A binder for this site on the tail assembly chaperone had to cover a strip of mostly hydrophobic, helical surface while accommodating the charged side chains and exposed backbone along its edges. Burying nonpolar surface is generally favorable, but polar groups that lose their water need new partners.

Target sequence: MLQLRVVLEEYFDEKKNEFIEKTHVLRLEHSLVSLSKWEEKFEKPFLSKEEKSTDEIFAYVQMMDLDENTPPLVYLKLSPQDYEAINTHINAKKTATWFTKPENKKKSTQTITSELIYYWMTSYEIPWVAENWHLNRLFTLIDVFNEERRAAESKTGGKSVNKQTRTKAESIAAERRALNEQRRQQLNTTG

Starting minibinder, 65 residues: QPPFRLSPPEVIALNLREMARYIEENGATPETRRQKRELVEYYRERYPDFEEIVREYGLEDVLDD

Here is the predicted structure of the unmutated complex.
């Protein structure tokens, strides 16, 4: 969560011989919720590499707002430094988890949209409250699940090649054991 | 890649444009005029190229009371 102190007014206090600031504290979060709102409004992927218009950027910053009834004028007084802080927050890692650089690219020709992220959350039984987390934290958790599944599938794929081979071998072995047992039973009853 | 970047001129232009829209929607009252005037004075005081930015983004009309 990012907190921004936005200066709404400055006064000169003659008694203190100094400027006094009237401020508003914005609470903002770059989350699946804000992403979803933006994509609903603009009907295109937020996470695409396409450059966003000023209007699209301004809308997103307001969609990040965690508070109800923030006066609209607050958003008109965001400084360039405030926008830089917002951009920095959006790009923040927000996790202690690191991934070793994958050797092969995890290729997806599919642009990631909010519905795909909700699909991952549901598939991995991630609690719905995670929609409110910083998006990069949520992505990291999803990436942990993806990596663990891939590692399990690689062992099962390698083991599934070996496991399918072992399963076929075990089936063949089971068939042979059944046949041998059948023959052994026949010999015991005849002989 | 960051989803967006706004340069200081772009932020200034954005805020002035949105202030004009706000006044259009809510009326040119003493309060909205004051808010615009304070915003303009803030930028003029802090950005030496403010007038050039206004011309570049076609915002001369916003500066009129």
């Amino acid at each position: 969560m990012l907190q921004l102190r936005v200066v709404l007014e400055e006064y000169f206090d003659e008694k203190k011989n100094e400027f006094i600031e009237k401020t508003h504290v914005l609470r903002l979060e770059h989350s699946l919720v804000s992403l979803s709102k933006w994509e609903e409004k603009f009907e295109k992927p937020f996470l695409s590499k396409e450059e966003k218009s000023t209007d699209e950027i301004f809308a997103y910053v307001q969609m990040m707002d965690l508070d109800e009834n923030t006066p609209p004028l607050v958003y008109l007084k965001l400084s360039p430094q405030d926008y830089e802080a917002i951009n920095t927050h959006i790009n923040a890692k927000k996790t202690a988890t690191w991934f070793t650089k994958p050797e092969n690219k995890k290729k997806s020709t599919q642009t990631i949209t909010s519905e795909l992220i909700y699909y991952w959350m549901t598939s991995y039984e991630i609690p719905w409250v995670a929609e409110n987390w910083h998006l990069n934290r949520l992505f990291t958790l999803i990436d942990v699940f993806n990596e663990e599944r891939r590692a399990a599938e690689s062992k099962t794929g390698g083991k599934s090649v070996n496991k399918q081979t072992r399963t076929k071998a075990e089936s063949i072995a089971a068939e042979r054991r059944a046949l041998n047992e059948q023959r052994r039973q026949q010999l015991n009853t005849t002989g | 890649q960051p989803p967006f970047r706004l340069s200081p001129p772009e932020v200034i232009a954005l805020n002035l444009r949105e202030m004009a829209r706000y006044i259009e929607e809510n009326g040119a009252t003493p309060e909205t005029r004051r808010q615009k005037r304070e915003l303009v004075e803030y930028y003029r005081e802090r950005y030496p190229d403010f007038e050039e930015i206004v011309r570049e983004y076609g915002l001369e009309d916003v500066l009129d009371d």

All structures were modelled, and every effect on binding came from a calculation on the interface rather than from an experiment. Each step made swaps in the template, the best binder up to that point.

## Step 1: positions 11, 15 and 38

Asparagine in place of Val11, tryptophan in place of Asn15 and histidine in place of Glu38 gave a large predicted loss. In the template, Val11 had rested against target Pro80 and Tyr83, while Asn15 hydrogen-bonded to the target backbone at Leu76 and Leu78. The variant could not be placed reliably, leaving the cause open.

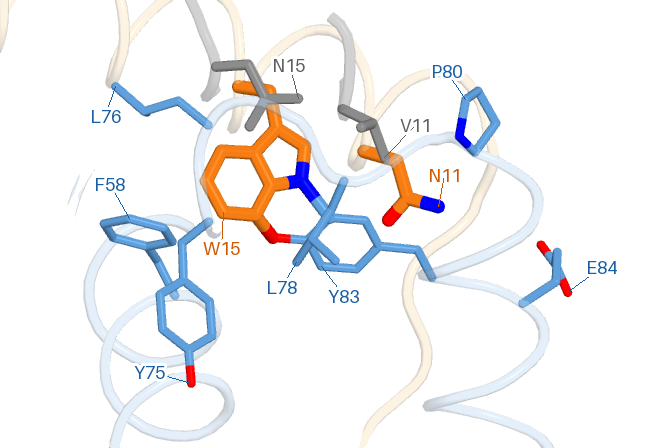
Tryptophan in place of Asn15 and asparagine in place of Val11 near target Leu76, Leu78, Pro80 and Tyr83, with old side chains gray, new ones orange and target residues blue. Dashes in these pictures mark polar contacts in a single prediction; a bond that most other predictions lack is treated as absent in the text.

## Step 2: positions 11 and 34

With leucine in place of Val11 and glutamine in place of Arg34, computed binding went down. Leucine kept valine's partners and reached target Ser79, but Gln34 gave up a salt bridge to target Glu9. Binder Asn15 also lost its hydrogen bond to target Leu78, suggesting that the longer leucine had nudged the helix.

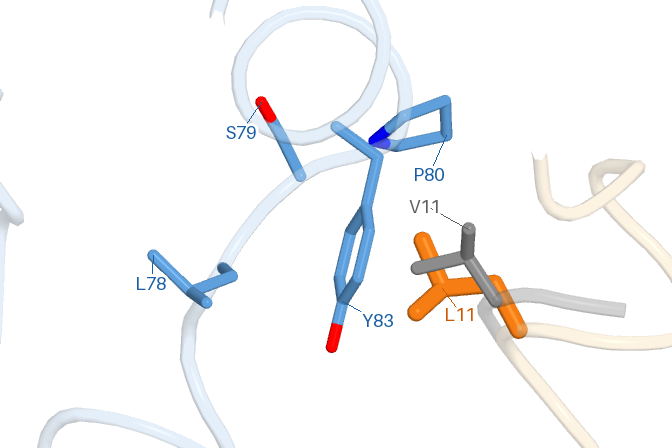
Leucine in place of Val11 beside target Ser79, Pro80 and Tyr83.

## Step 3: positions 1, 3 and 22

Glutamate in place of both Gln1 and Pro3, with asparagine in place of Tyr22, decreased predicted affinity. Gln1 and Pro3 had only grazed the target, whereas Tyr22 had covered target Pro72, Leu73 and Leu76. The small, polar asparagine left that hydrophobic patch, which probably explained the loss.

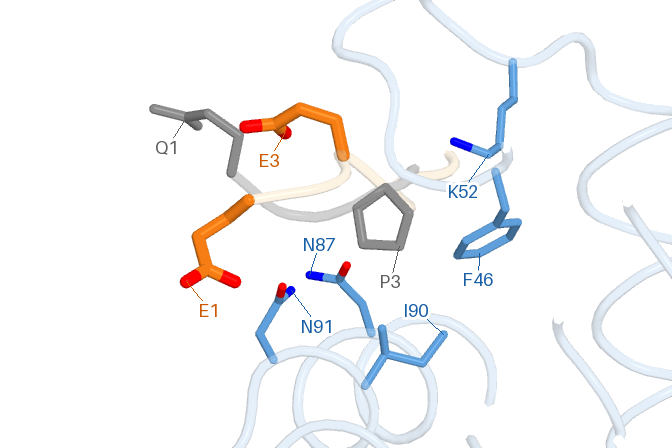
Glutamates in place of Gln1 and Pro3, with target Phe46, Lys52 and Asn91.

## Step 4: positions 2 and 21

Glutamate in place of Pro2 and lysine in place of Arg21 left computed binding essentially unchanged, and the template was kept. Proline's contact with target Asn91 disappeared, apparently at little cost. Neither side chain at position 21 engaged the target steadily.

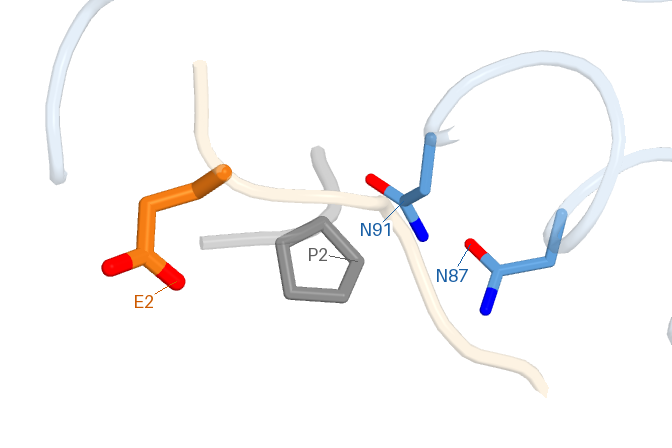
Glutamate in place of Pro2, with target Asn87 and Asn91.

## Step 5: positions 11 and 18

Asparagine in place of Val11 and arginine in place of Glu18 were predicted to diminish binding greatly. Arginine turned a like-charge pairing with target Asp55 into a salt bridge, normally a benefit. Suspicion therefore fell on Asn11, which held a polar amide against the rings of target Pro80 and Tyr83.

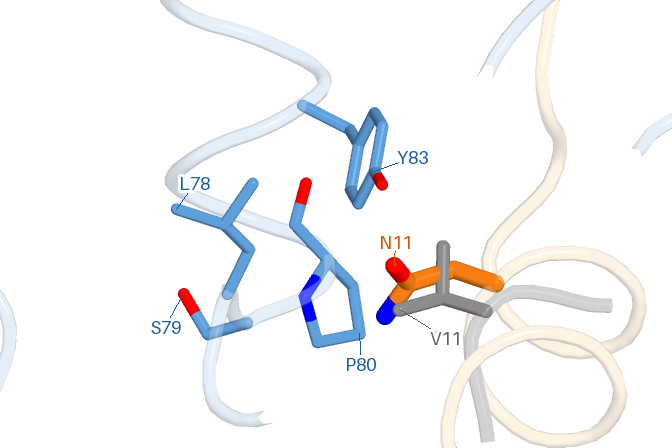
Asparagine in place of Val11 beside target Pro80 and Tyr83.

## Step 6: positions 4, 8 and 47

Tyrosine in place of Phe4, glutamine in place of Pro8 and lysine in place of Tyr47 sent computed binding sharply down. Phe4 had nestled among target Ile57, Tyr60, Val61 and Ile90. Tyrosine lay against target Lys52 and Ile57 instead, perhaps because its hydroxyl resisted burial. Gln8 still met target Pro80, but Lys47 lost its predecessor's contact there, another possible cost.

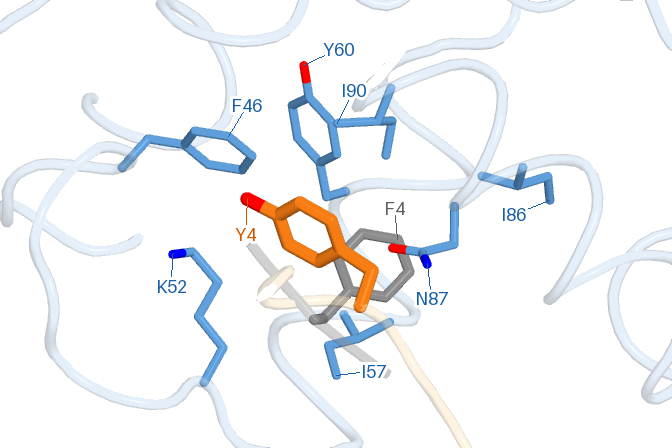
Tyrosine in place of Phe4, with target Lys52, Ile57, Tyr60 and Ile90.

## Step 7: positions 18 and 19

Glutamine in place of Glu18 and phenylalanine in place of Met19 gave a predicted gain, and this variant became the template. Glu18 had held a negative charge near target Asp55. Neutral glutamine hydrogen-bonded to that aspartate while still lying against target Phe58 and Leu76. Phe19 covered target Leu73 and Leu76, as methionine had, but with a rigid ring. Either relief of repulsion or better packing could have outweighed the loss of binder Gln35's hydrogen bond to target Lys77.

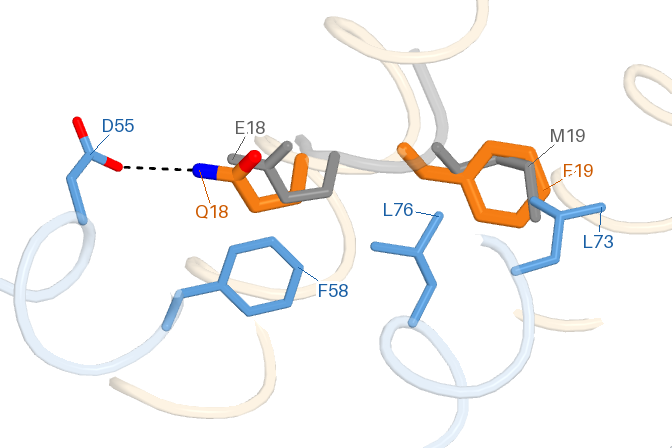
Glutamine in place of Glu18 and phenylalanine in place of Met19, with target Asp55, Phe58, Leu73 and Leu76.

## Step 8: positions 15, 35 and 47

With valine in place of Asn15, asparagine in place of Gln35 and histidine in place of Tyr47, predicted affinity decreased steeply. Valine could not reproduce Asn15's hydrogen bond to the backbone of target Leu78 and scarcely reached the surface, making it the likeliest cause. Asn35 gained a hydrogen bond to target Lys77, while position 47 had little contact before or after.

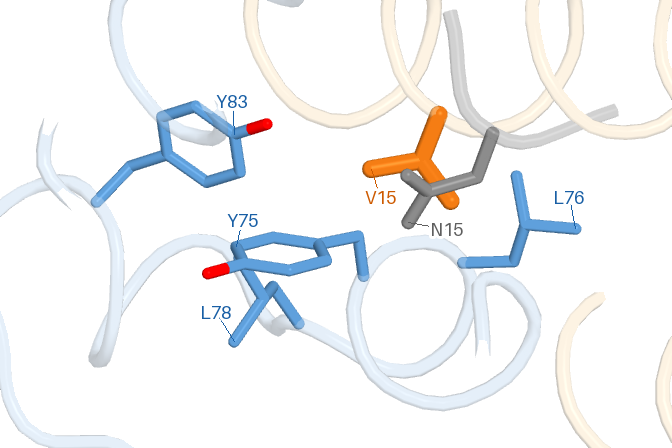
Valine in place of Asn15 near target Leu76, Leu78 and Tyr83.

## Step 9: positions 1, 11 and 35

Tyrosine in place of Gln1, leucine in place of Val11 and glutamate in place of Gln35 brought a large predicted loss. The contacts did not explain it: Tyr1 gained target Leu47, Glu35 formed a salt bridge with target Lys77, and Leu11 kept valine's partners. Leu11 had also accompanied the loss in step 2, however, hinting at a poor fit.

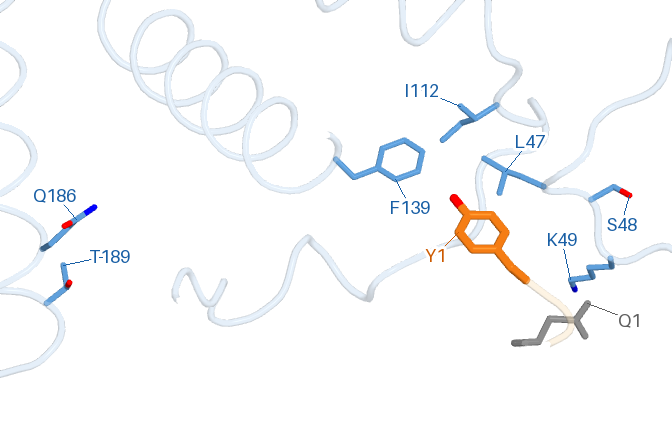
Tyrosine in place of Gln1 near target Leu47, Ser48 and Lys49.

## Step 10: positions 14 and 21

Phenylalanine in place of Leu14 and valine in place of Arg21 drove computed binding far down. The ring retained leucine's contacts with target Thr54 and Phe58 but lost target Tyr83. In this template Arg21 had formed a salt bridge with target Asp55, which valine could not supply. Both shape and charge may have mattered.

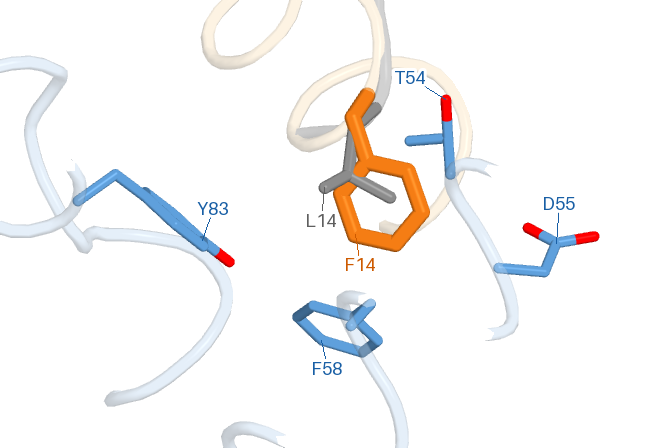
Phenylalanine in place of Leu14, with target Thr54, Asp55, Phe58 and Tyr83.

## Step 11: positions 8, 15 and 18

With phenylalanine in place of Pro8, tyrosine in place of Asn15 and tryptophan in place of Gln18, predicted affinity held about level, so the template stayed. The binder nevertheless shifted. Phe8 extended proline's contact with target Pro80 to Ser79 and Tyr83, and Tyr15 hydrogen-bonded to target Tyr83 and the target backbone at Tyr75 and Leu78. Trp18 gave up the bond to target Asp55 and lay on target Pro72 and Leu76. Binder Val11 lost its packing and Arg21 its salt bridge, so gains and losses apparently cancelled.

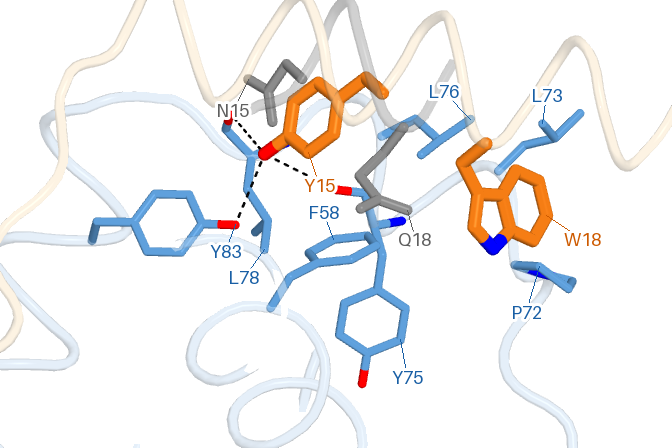
Tyrosine in place of Asn15 and tryptophan in place of Gln18, with target Pro72, Tyr75, Leu76, Leu78 and Tyr83.

## Step 12: positions 11 and 39

Phenylalanine in place of Val11 and methionine in place of Leu39 were predicted to diminish binding severely. Position 39 merely brushed target Leu76 in either form. Phe11 still met target Pro80 and Tyr83, but binder Pro8 came off Pro80, and binder Asn15 and Gln18 came off target Leu76. The bulky ring may have propped the helix away.

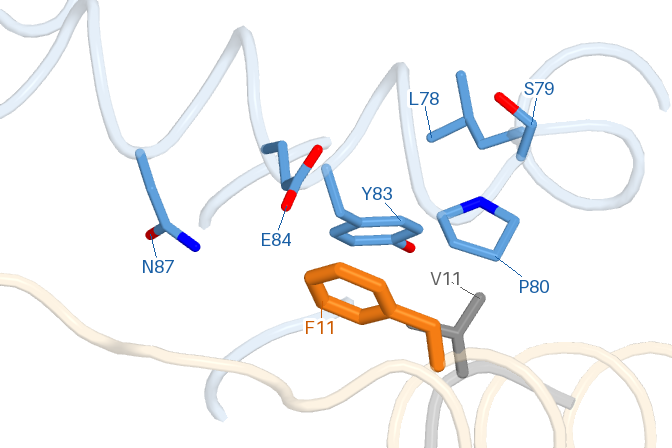
Phenylalanine in place of Val11 beside target Pro80 and Tyr83.

## Step 13: positions 2, 18 and 19

Arginine in place of both Pro2 and Gln18, with methionine in place of Phe19, produced a predicted loss. Arg2 found no lasting partner, Arg18 replaced the hydrogen bond to target Asp55 with a salt bridge, and Met19 kept target Leu73 and Leu76. These contacts offered no clear cause, though as in step 5, the added salt bridge did not ensure a gain.

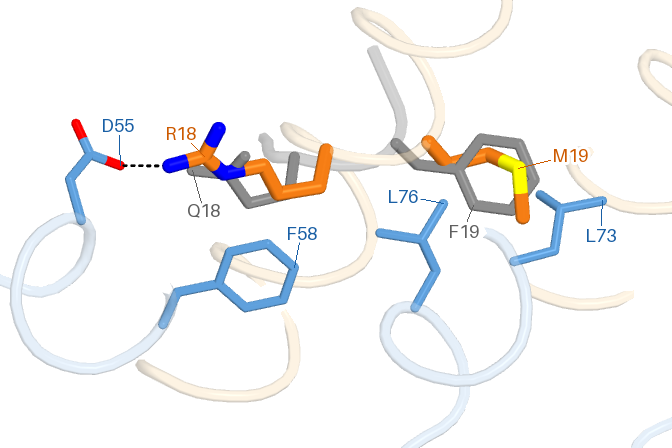
Arginine in place of Gln18 and methionine in place of Phe19, with target Asp55, Phe58, Leu73 and Leu76.

## Step 14: positions 4 and 6

With asparagine in place of Phe4 and tyrosine in place of Leu6, computed binding went down drastically. Phe4 had lain on target Ile57 and Ile90, and Leu6 on target Ile57 and Tyr83. No dependable bound arrangement emerged for the variant, plausibly because the loop had lost its hydrophobic anchoring.

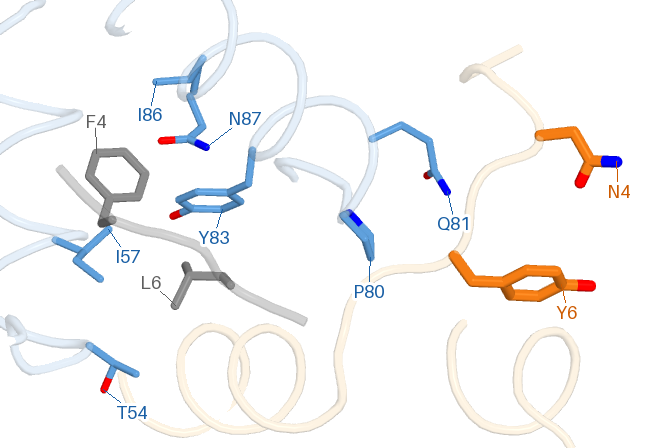
Asparagine in place of Phe4 and tyrosine in place of Leu6, overlaid on the template's pose near target Ile57, Tyr83 and Ile90.

## Step 15: positions 2, 5 and 49

Glycine in place of Pro2, aspartate in place of Arg5 and asparagine in place of Asp49 were predicted to boost binding, and all were carried into the template. None made a firm target contact before or after. Nearby, binder Pro3 settled onto target Lys52 and Ile57, and binder Phe4 exchanged its backbone hydrogen bond to target Asn87 for packing. The benefit seemed indirect, perhaps through a reshaped loop, and could not be assigned to one swap.

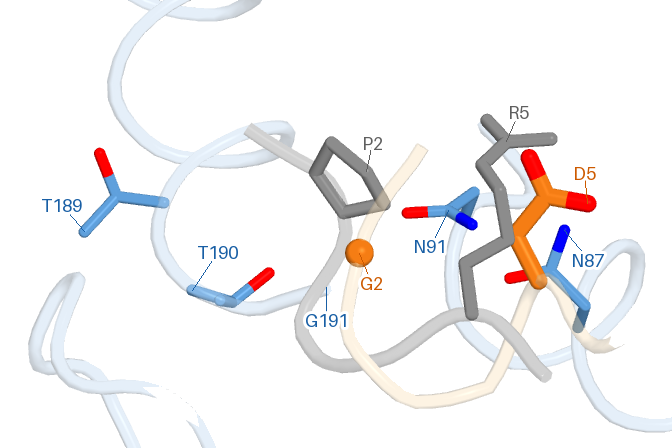
Glycine in place of Pro2 and aspartate in place of Arg5, with target Asn87 and Asn91.

## Step 16: positions 11, 14 and 19

Isoleucine in place of Val11, lysine in place of Leu14 and leucine in place of Phe19 greatly decreased predicted affinity. The variant's position was too uncertain for its contacts to be read. Leu14 had sat against target Thr54, Ile57 and Phe58, so a charge in that largely nonpolar setting was the most plausible problem.

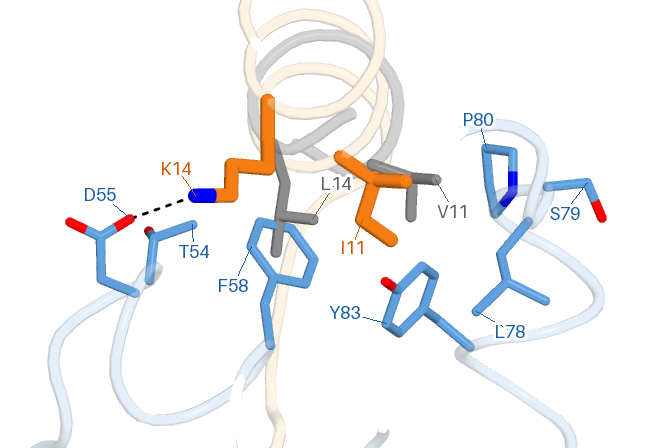
Lysine in place of Leu14 and isoleucine in place of Val11, with target Thr54, Phe58, Pro80 and Tyr83.

## What the predictions favored

The best design came from step 15 and combined Gln18 and Phe19 with Gly2, Asp5 and Asn49. Its interface was modelled with confidence, and its predicted affinity exceeded that of the starting binder.

Final sequence: QGPFDLSPPEVIALNLRQFARYIEENGATPETRRQKRELVEYYRERYPNFEEIVREYGLEDVLDD

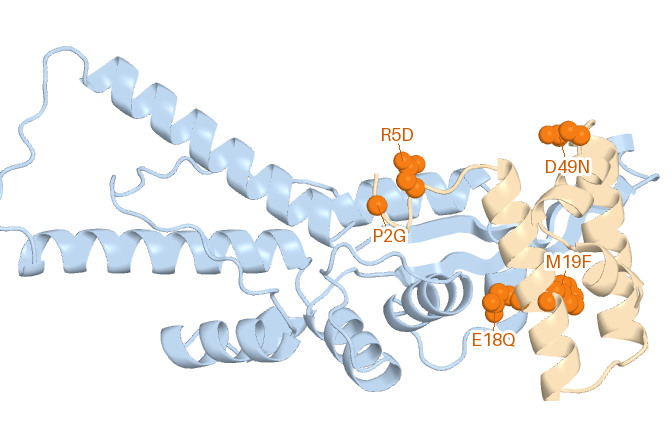
The final complex, with the target pale blue, the binder pale orange and side chains that differ from the start as orange spheres.

Because swaps always came in groups, preferences at single positions remained inferences. The predictions favored a hydrophobic spine on the binder: Phe4 among target Ile57, Tyr60, Val61 and Ile90, Leu6 against target Ile57 and Tyr83, and compact Val11 on target Pro80 and Tyr83. It continued with Leu14 against target Phe58, then aromatic Phe19 and Tyr22 over target Leu73 and Leu76.

Beside that spine, they favored a side chain at binder position 15 able to hydrogen-bond to the target backbone, with neutral Gln18 and positive Arg21 facing target Asp55, and Arg34 facing target Glu9. Binder position 2 tolerated change. The swaps to avoid, by these predictions, were those that added polarity at binder positions 4, 11 or 14, enlarged Val11, put valine at position 15, or removed the ring of Tyr22.